Researcher: The target is peptidyl-tRNA hydrolase from Thermococcus sibiricus: MFKYKQVMIVRSDLKLSKGKLAVQVAHGAVTAAFKAYKEKPEWFKGWFNEGQKKVVVKAESERELFELKAEAEKLGIPNSLIRDAGLTEIPPGTITCLAIGPGPEEIVNKITGNLKLV

The starting binder is an antibody Fv: VH: QVQLVQSGAEVKKPGSSVKVSCKASGYTDDVYQISWVRQAPGQGLEYLGYIFLSSGRTNYNDKFKGRVTITADKSTSTAYMELSSLRSEDTAVYYCARGVFRDFTVGIDVWGQGTMVTVSS VL: DVVMTQSPLSLPVTLGQPASISCRSSQSLVSGNGINRLYWFQQRPGQSPRRLIYKASNRASGVPDRFSGSGSGTDFTLKISRVEAEDVGVYYCMQDHELIRTFGQGTKLEIK

Structure prediction before any mutation:
């Protein structure tokens, strides 16, 4: 019944602890939602008023995140790459997550619909 | 410098399938995407779809309704386009084209030499 | 689908004279970054297409400066300031705004 969703794409090739993974997802959700608030206010408002549906899916590499970001940029979907600021278990500056949307489910699914859930 | 080399010309009967290869050679690290485009004799260009070489993600032009399948072998930097249930209207030169990643965009720049596919009874 | 419409479809030009080709899209090609996702390709007789212009106005490497692209949103133009014999061929615009790309019908440029 949701018309909007936000998708956080995490890297399954990184061995992040559950807590670190949760923080990266939260960072992505906030940053991309802020972009949508500024760039696509109708999408943000619809998503926010529906209860902020969020899905976490996985990609196998940094390069796959770049491929997904290129498609999001093409479709004009607000999005953000999240870099680790200093996680002890991975190098600083590592790209850990791509957040896409919030946006209409049909549009977001064009990019994320085939990705597996975490 | 990147070159895209395609497999040779094919003659096919209606109802059969064809599989065309496209191998990237030279400076291949920049090759993110391979697109497939066809051109019927005396006609314009028609986009079939693309594949991302790393992930294998594909998108297809709905006009072909599941008749087109694009695959890739990342280890050889080779993409393949298979078109099934061939009709005489599928007679065309089939091109592959490279997509390069730059500033989070992927465009089309270098094209293969083309592969003539002729479908006749 | 984004429909791309070129005019004219046939363009006879006197050698040394300017040429202009129009491309119109059924919807805006401006991405979220303000970039016009419009390409121009040249296809000489018997050859594969060659990229001339990307992002509406950027000339590809090795393309002579007599070629220029302009326009924004839905209306785009390719100009050749002085046509040379080697410019004979078919010119295509292409949108890169949707995941599935579409081309204009092509404009055949010929020397009178």
């Amino acid at each position: 019944m949701f018309k909007y969703k936000q998708v956080m794409i995490v890297r399954s090739d990184l061995k992040l602890s559950k807590g670190k993974l949760a923080v990266q997802v939260a960072h992505g959700a906030v940053t991309a939602a802020f972009k949508a608030y500024k760039e696509k206010p109708e999408w943000f408002k619809g998503w926010f008023n529906e209860g902020q549906k969020k899905v976490v899916v996985k990609a196998e590499s940094e390069r796959e995140l770049f491929e997904l970001k290129a498609e999001a940029e093409k479709l004009g979907i607000p999005n953000s790459l999240i870099r680790d600021a200093g996680l002890t278990e991975i190098p600083p500056g590592t790209i850990t997550c791509l957040a896409i949307g919030p946006g209409p489910e049909e549009i977001v699914n064009k990019i994320t619909g085939n990705l597996k859930l975490v | 410098q990147v070159q895209l080399v395609q497999s040779g010309a094919e003659v096919k009967k209606p109802g059969s399938s064809v599989k065309v290869s496209c191998k990237a050679s030279g400076y291949t690290d920049d090759v993110y995407q391979i697109s497939w485009v066809r051109q019927a004799p005396g006609q314009g260009l028609e986009y079939l779809g693309y594949i991302f070489l790393s992930s294998g993600r594909t998108n297809y032009n709905d006009k072909f309704k599941g008749r087109v399948t694009i695959t890739a072998d990342k280890s050889t930097s080779t993409a393949y386009m298979e078109l099934s249930s061939l009709r005489s209207e599928d007679t065309a030169v089939y091109y592959c084209a490279r997509g390069v990643f730059r500033d989070f965009t992927v465009g089309i720049d270098v094209w293969g030499q083309g592969t003539m596919v002729t479908v006749s009874s | 689908d984004v429909v791309m419409t070129q005019s004219p479809l046939s363009l006879p030009v006197t050698l040394g004279q300017p040429a202009s080709i129009s491309c119109r899209s059924s919807q805006s090609l401006v991405s979220g970054n303000g970039i016009n996702r419009l390409y121009w390709f040249q296809q000489r007789p018997g050859q594969s297409p060659r990229r001339l212009i990307y992002k509406a106005s950027n000339r590809a490497s090795g393309v002579p400066d007599r070629f220029s692209g302009s326009g924004s949103g839905t209306d785009f133009t390719l100009k050749i300031s002085r046509v040379e014999a080697e410019d004979v061929g078919v010119y295509y615009c292409m949108q890169d705004h949707e995941l599935i790309r579409t081309f204009g019908q092509g404009t055949k440029l010929e020397i009178k």

Where do they meet?

Modeller: Mainly along a target helix bearing acidic Glu64, Glu67 and Glu71, basic Arg63 and Lys74, and aromatic Phe66. The heavy chain, HC, covers Arg63 to Glu71, while the light chain, LC, gathers around Lys74. Binder residues carry a chain label and target residues have none. Numbering is sequential along each chain, without an antibody scheme. Every structure and outcome here is computed, not measured.

Researcher: The first step pairs HC Phe52→Trp in CDR-H2 with LC Arg37→Leu in CDR-L1. What happens?

Modeller: It ranks slightly higher and becomes the best design so far. HC Trp52 keeps the old ring's contacts with Glu67 and Glu71, reaches Ala70 and hydrogen-bonds to Glu71, which a phenyl ring cannot do. LC Leu37 still lies against Lys74, without arginine's like charge. Either change could account for the gain.

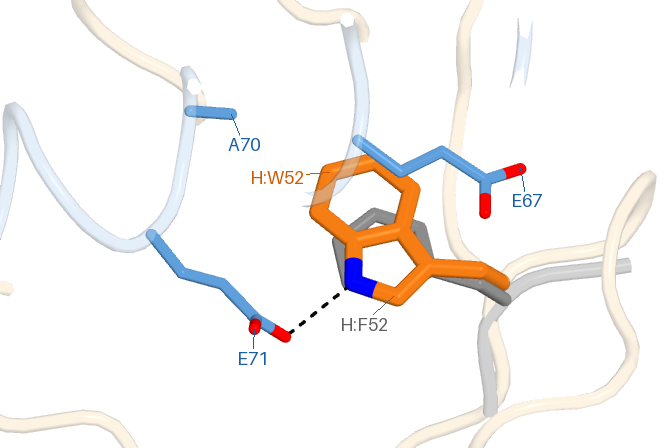
HC Phe52→Trp, with the old side chain gray, the new one orange, and target Glu67, Ala70 and Glu71 blue. These views use one predicted model apiece and draw its polar contacts as dashes; the text counts only contacts that most of the models share.

Researcher: What about HC Trp52→Phe with LC His97→Lys in CDR-L3?

Modeller: The pair is predicted to be neutral and is not kept. HC Phe52 gives up Ala70 and the hydrogen bond to Glu71. LC Lys97 bonds to the backbone of Lys74, a residue the histidine only grazes. The loss and gain may cancel.

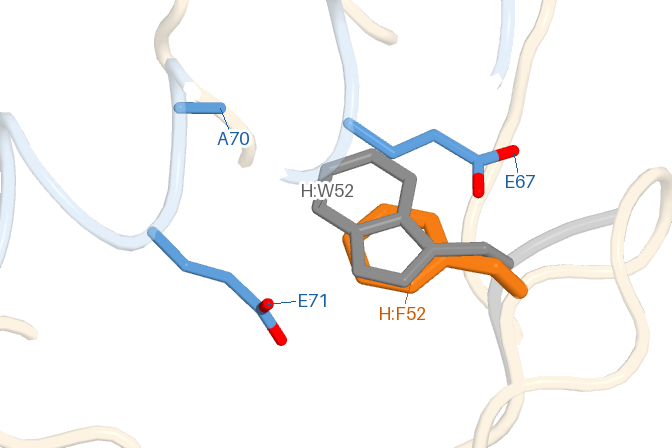
HC Trp52→Phe beside Glu67, Ala70 and Glu71.

Researcher: And HC Leu53→Tyr with HC Ser55→Lys, both in CDR-H2?

Modeller: They rank about level with the best design so far, which stands. HC position 53 remains peripheral. HC Lys55 trades serine's hydrogen bonding with Glu67 for a salt bridge to Glu60, apparently an even exchange.

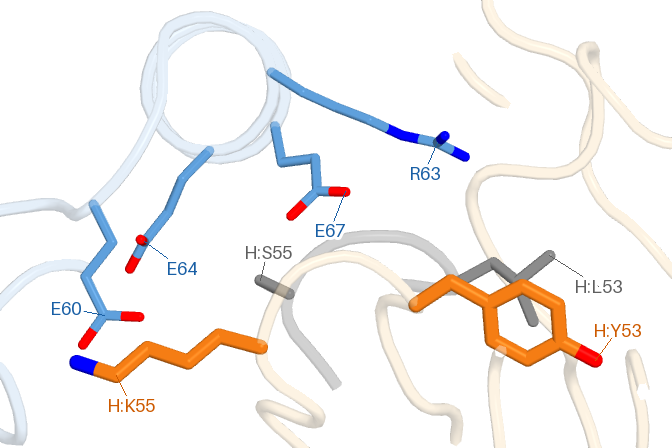
HC Ser55→Lys and HC Leu53→Tyr with Glu60, Arg63, Glu64 and Glu67.

Researcher: How does HC Tyr50→Asn in CDR-H2 fare with LC His97→Tyr?

Modeller: This step is predicted to be very harmful. HC Tyr50 hydrogen-bonds to Glu71, whereas asparagine, probably too short, makes no lasting contact. HC Arg57 also loses its salt bridges. LC position 97 stays marginal, so I suspect the HC replacement, though it is not isolated.

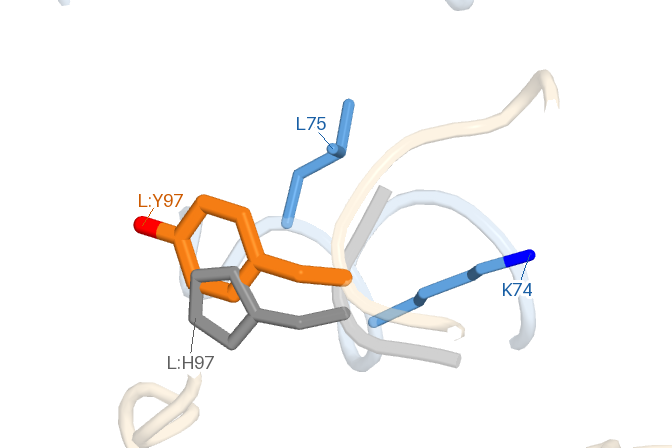
LC His97→Tyr near Lys74 and Leu75.

Researcher: Suppose CDR-H2 takes HC Trp52→His and HC Ser54→Glu.

Modeller: That ranks far lower. The complex has no reliable arrangement, so new contacts cannot be read. Shrinking the ring that covers Glu67, Ala70 and Glu71 could be costly, as could putting an acid where serine lies near Glu67.

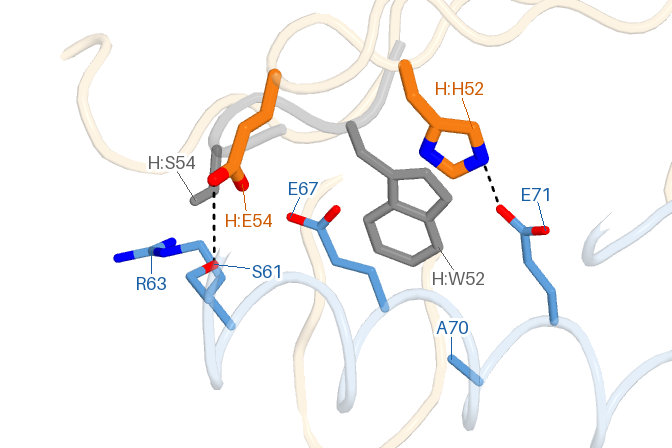
HC Trp52→His and HC Ser54→Glu with Ser61, Arg63, Glu67, Ala70 and Glu71.

Researcher: What do HC Arg57→Trp in CDR-H2 and LC Asn33→Lys in CDR-L1 do?

Modeller: They are predicted to destabilize the complex. HC Trp57 rests against Glu71, Lys110 and Ile111, but cannot replace arginine's salt bridges to Glu64 and Glu71. LC Lys33 turns a hydrogen bond with Glu73 into a salt bridge, yet approaches the target's positive Lys35. Both sites may pay an electrostatic price.

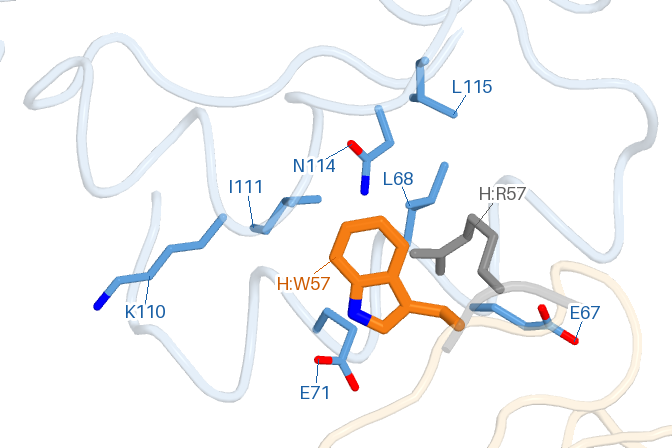
HC Arg57→Trp among Glu67, Leu68, Glu71, Lys110 and Ile111.

Researcher: And HC Asp30→Gln in CDR-H1 with HC Arg57→Lys?

Modeller: That variant is inferior by the score. HC position 30 keeps its backbone bond to Arg63. HC Lys57 pairs with Glu71 but lets go of Glu64 and Leu68. This suggests that charge alone is insufficient, and that arginine's broad guanidinium group spans the acids better.

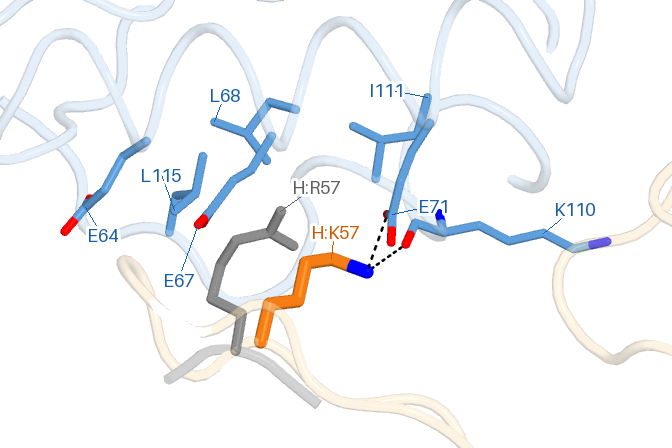
HC Arg57→Lys with Glu64, Glu67, Leu68, Glu71, Lys110 and Ile111.

Researcher: What follows from HC Trp52→Asn with HC Phe101→Trp in CDR-H3?

Modeller: The combination is predicted to be strongly deleterious, and the binder cannot be placed with confidence. Asparagine removes the large ring from HC position 52, while tryptophan may crowd the spot where HC Phe101 meets Phe66, Lys69 and Ala70. Both explanations are conjecture.

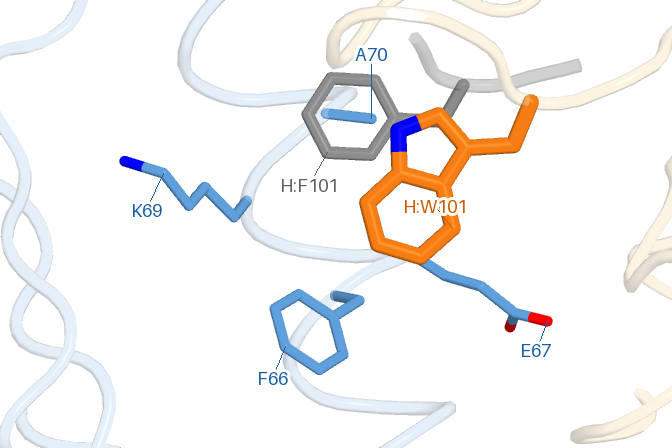
HC Phe101→Trp beside Phe66, Glu67, Lys69 and Ala70.

Researcher: Take HC Val31→Ile in CDR-H1 and LC Glu98→Gln in CDR-L3.

Modeller: They are predicted to be harmless, with no gain, and are not carried forward. HC Ile31 keeps Phe66 and touches Arg63 instead of Glu67, while HC Phe104 gains Phe66, Lys69 and Leu81. Neutral LC Gln98 forfeits the salt bridge to Lys110, perhaps offsetting that packing.

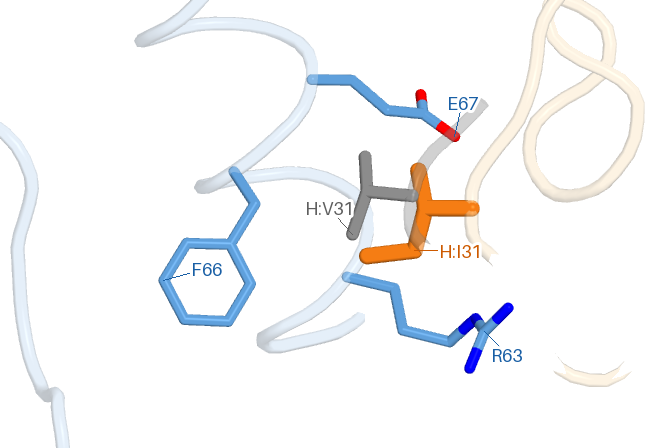
HC Val31→Ile next to Arg63, Phe66 and Glu67.

Researcher: How about HC Arg57→Asn with HC Phe101→Gln?

Modeller: This step ranks much lower. HC Asn57 offers a hydrogen bond to Glu64 in place of arginine's salt bridges, and HC Gln101 only skims Phe66 and Ala70. Charge pairing and nonpolar cover both diminish, and either could drive the fall.

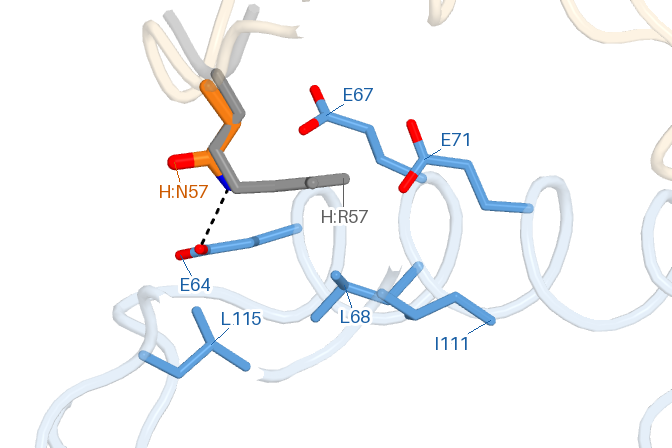
HC Arg57→Asn among Glu64, Glu67, Leu68 and Glu71.

Researcher: And HC Trp52→Asn with LC Asp96→Glu in CDR-L3?

Modeller: It is far inferior by the score, with no dependable binding geometry. Lengthening LC Asp96 might disturb its salt bridge to Lys74. However, every variant with a smaller polar residue at HC position 52 has fared this way, which points toward the missing large ring.

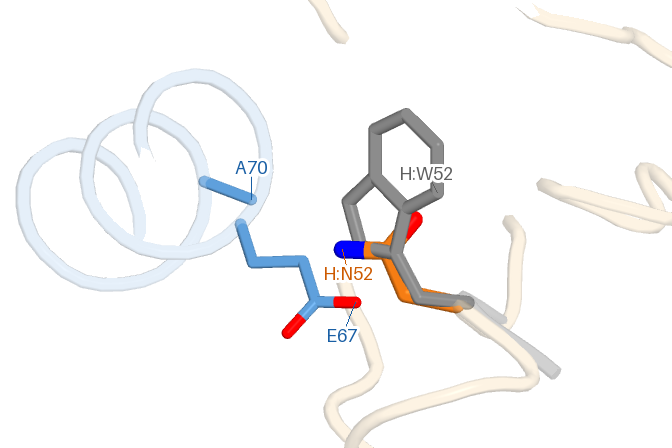
HC Trp52→Asn near Glu67 and Ala70, with the old binder laid onto the new pose.

Researcher: What of HC Asn59→His in CDR-H2 with HC Phe104→Tyr in CDR-H3?

Modeller: The pair is predicted to be beneficial and joins the best design so far. HC Asn59 hardly reaches Glu71, whereas the longer histidine hydrogen-bonds to it. HC Tyr104 lies against Glu73 just as phenylalanine does. The new bond is a plausible cause, although the replacements are not separated.

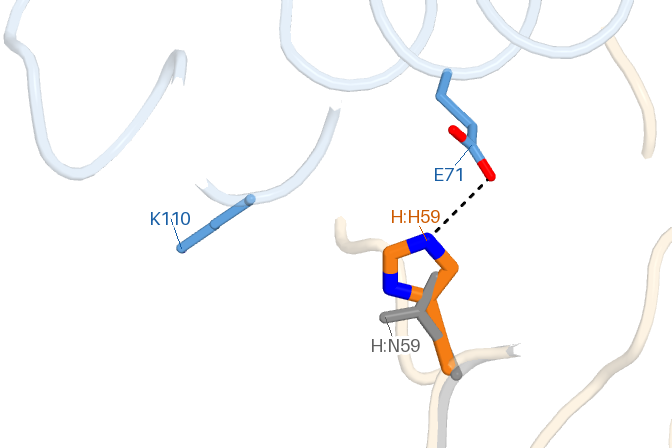
HC Asn59→His with Glu71 and Lys110.

Researcher: On that design, what do HC Val31→Ile and LC His97→Lys give?

Modeller: They rank higher, and both are kept. The bulkier HC Ile31 again contacts Arg63 and Phe66, and LC Lys97 lies along Lys74 and bonds to its backbone. HC Tyr104 gains Phe66 and Lys69, and LC Gly32 makes a backbone bond with Glu73, though CDR-H2 sheds some contacts. Each replacement appeared earlier in a neutral pair, where its partner may have masked a benefit.

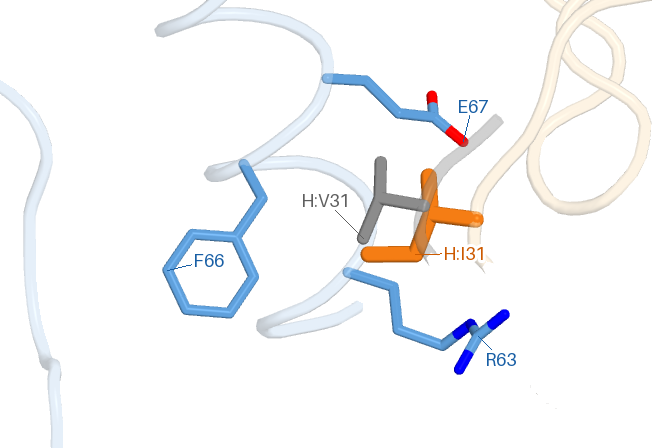
HC Val31→Ile alongside Arg63, Phe66 and Glu67.

Researcher: And HC Asp30→Glu with LC Asn33→Gln?

Modeller: That is predicted to be slightly helpful, making it the best design so far. HC Glu30 loses the backbone bond to Arg63, and LC Gln33 leans on Glu73 instead of hydrogen-bonding to it. LC Asp96 and LC Leu99 gain contact with Lys74, while LC Lys97 loses some. These shifts do not clearly explain the small gain.

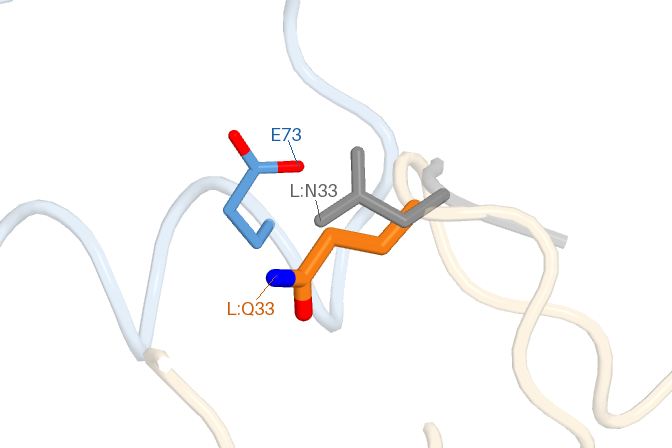
LC Asn33→Gln beside Glu73.

Researcher: What happens with HC Ile31→Val and HC Trp52→Phe?

Modeller: The design ranks lower, so neither is kept. HC Val31 holds Arg63 but loses Phe66, and HC Phe52 lacks the hydrogen bond to Glu71. Both CDR-H3 aromatics lose Ala70 as well. The smaller side chains probably fit this helix less fully.

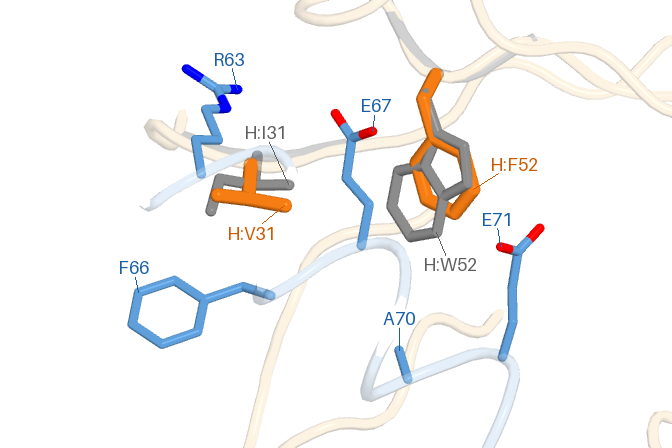
HC Trp52→Phe and HC Ile31→Val with Arg63, Phe66, Glu67, Ala70 and Glu71.

Researcher: Which design is best overall?

Modeller: The one carrying HC Glu30, HC Ile31, HC Trp52, HC His59 and HC Tyr104, with LC Gln33, LC Leu37 and LC Lys97. It ranks far higher than the start, and its interface is confidently predicted. Its sequence is: VH: QVQLVQSGAEVKKPGSSVKVSCKASGYTDEIYQISWVRQAPGQGLEYLGYIWLSSGRTHYNDKFKGRVTITADKSTSTAYMELSSLRSEDTAVYYCARGVFRDYTVGIDVWGQGTMVTVSS VL: DVVMTQSPLSLPVTLGQPASISCRSSQSLVSGQGINLLYWFQQRPGQSPRRLIYKASNRASGVPDRFSGSGSGTDFTLKISRVEAEDVGVYYCMQDKELIRTFGQGTKLEIK

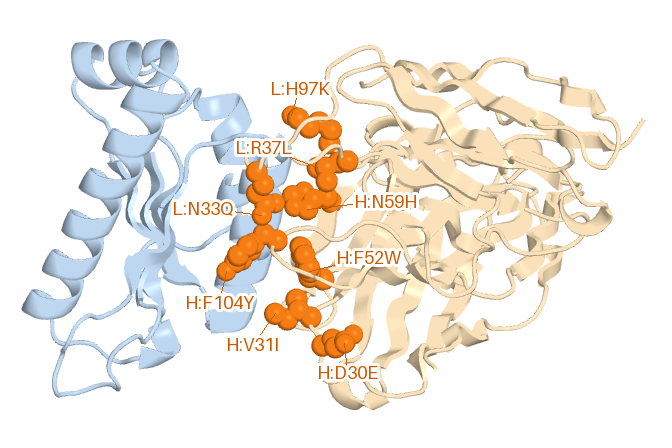
The final complex, with the target pale blue, the binder pale orange and side chains that differ from the start as orange spheres.

Researcher: So what does this target want from a binder?

Modeller: The replacements come in pairs, so individual preferences are inferred. Above all, the predictions favor a CDR-H2 that complements the helix's acidic face. HC Trp52 supplies a broad ring and a hydrogen bond, HC Arg57 spans Glu64, Glu67 and Glu71, and HC Tyr50 and HC His59 provide donors long enough to reach Glu71.

Around Phe66 and Ala70, they favor nonpolar bulk: isoleucine at HC position 31 and aromatic rings at HC positions 101 and 104. Near Lys74, they favor acidic LC Asp96, uncharged LC Leu37 and LC Lys97 reaching the target backbone, with LC Glu98 paired to Lys110.

They disfavor small polar residues at HC positions 50 and 52, and giving up HC Arg57, even for lysine. A new salt bridge is not expected to help much if it displaces existing hydrogen bonds or brings like charges together.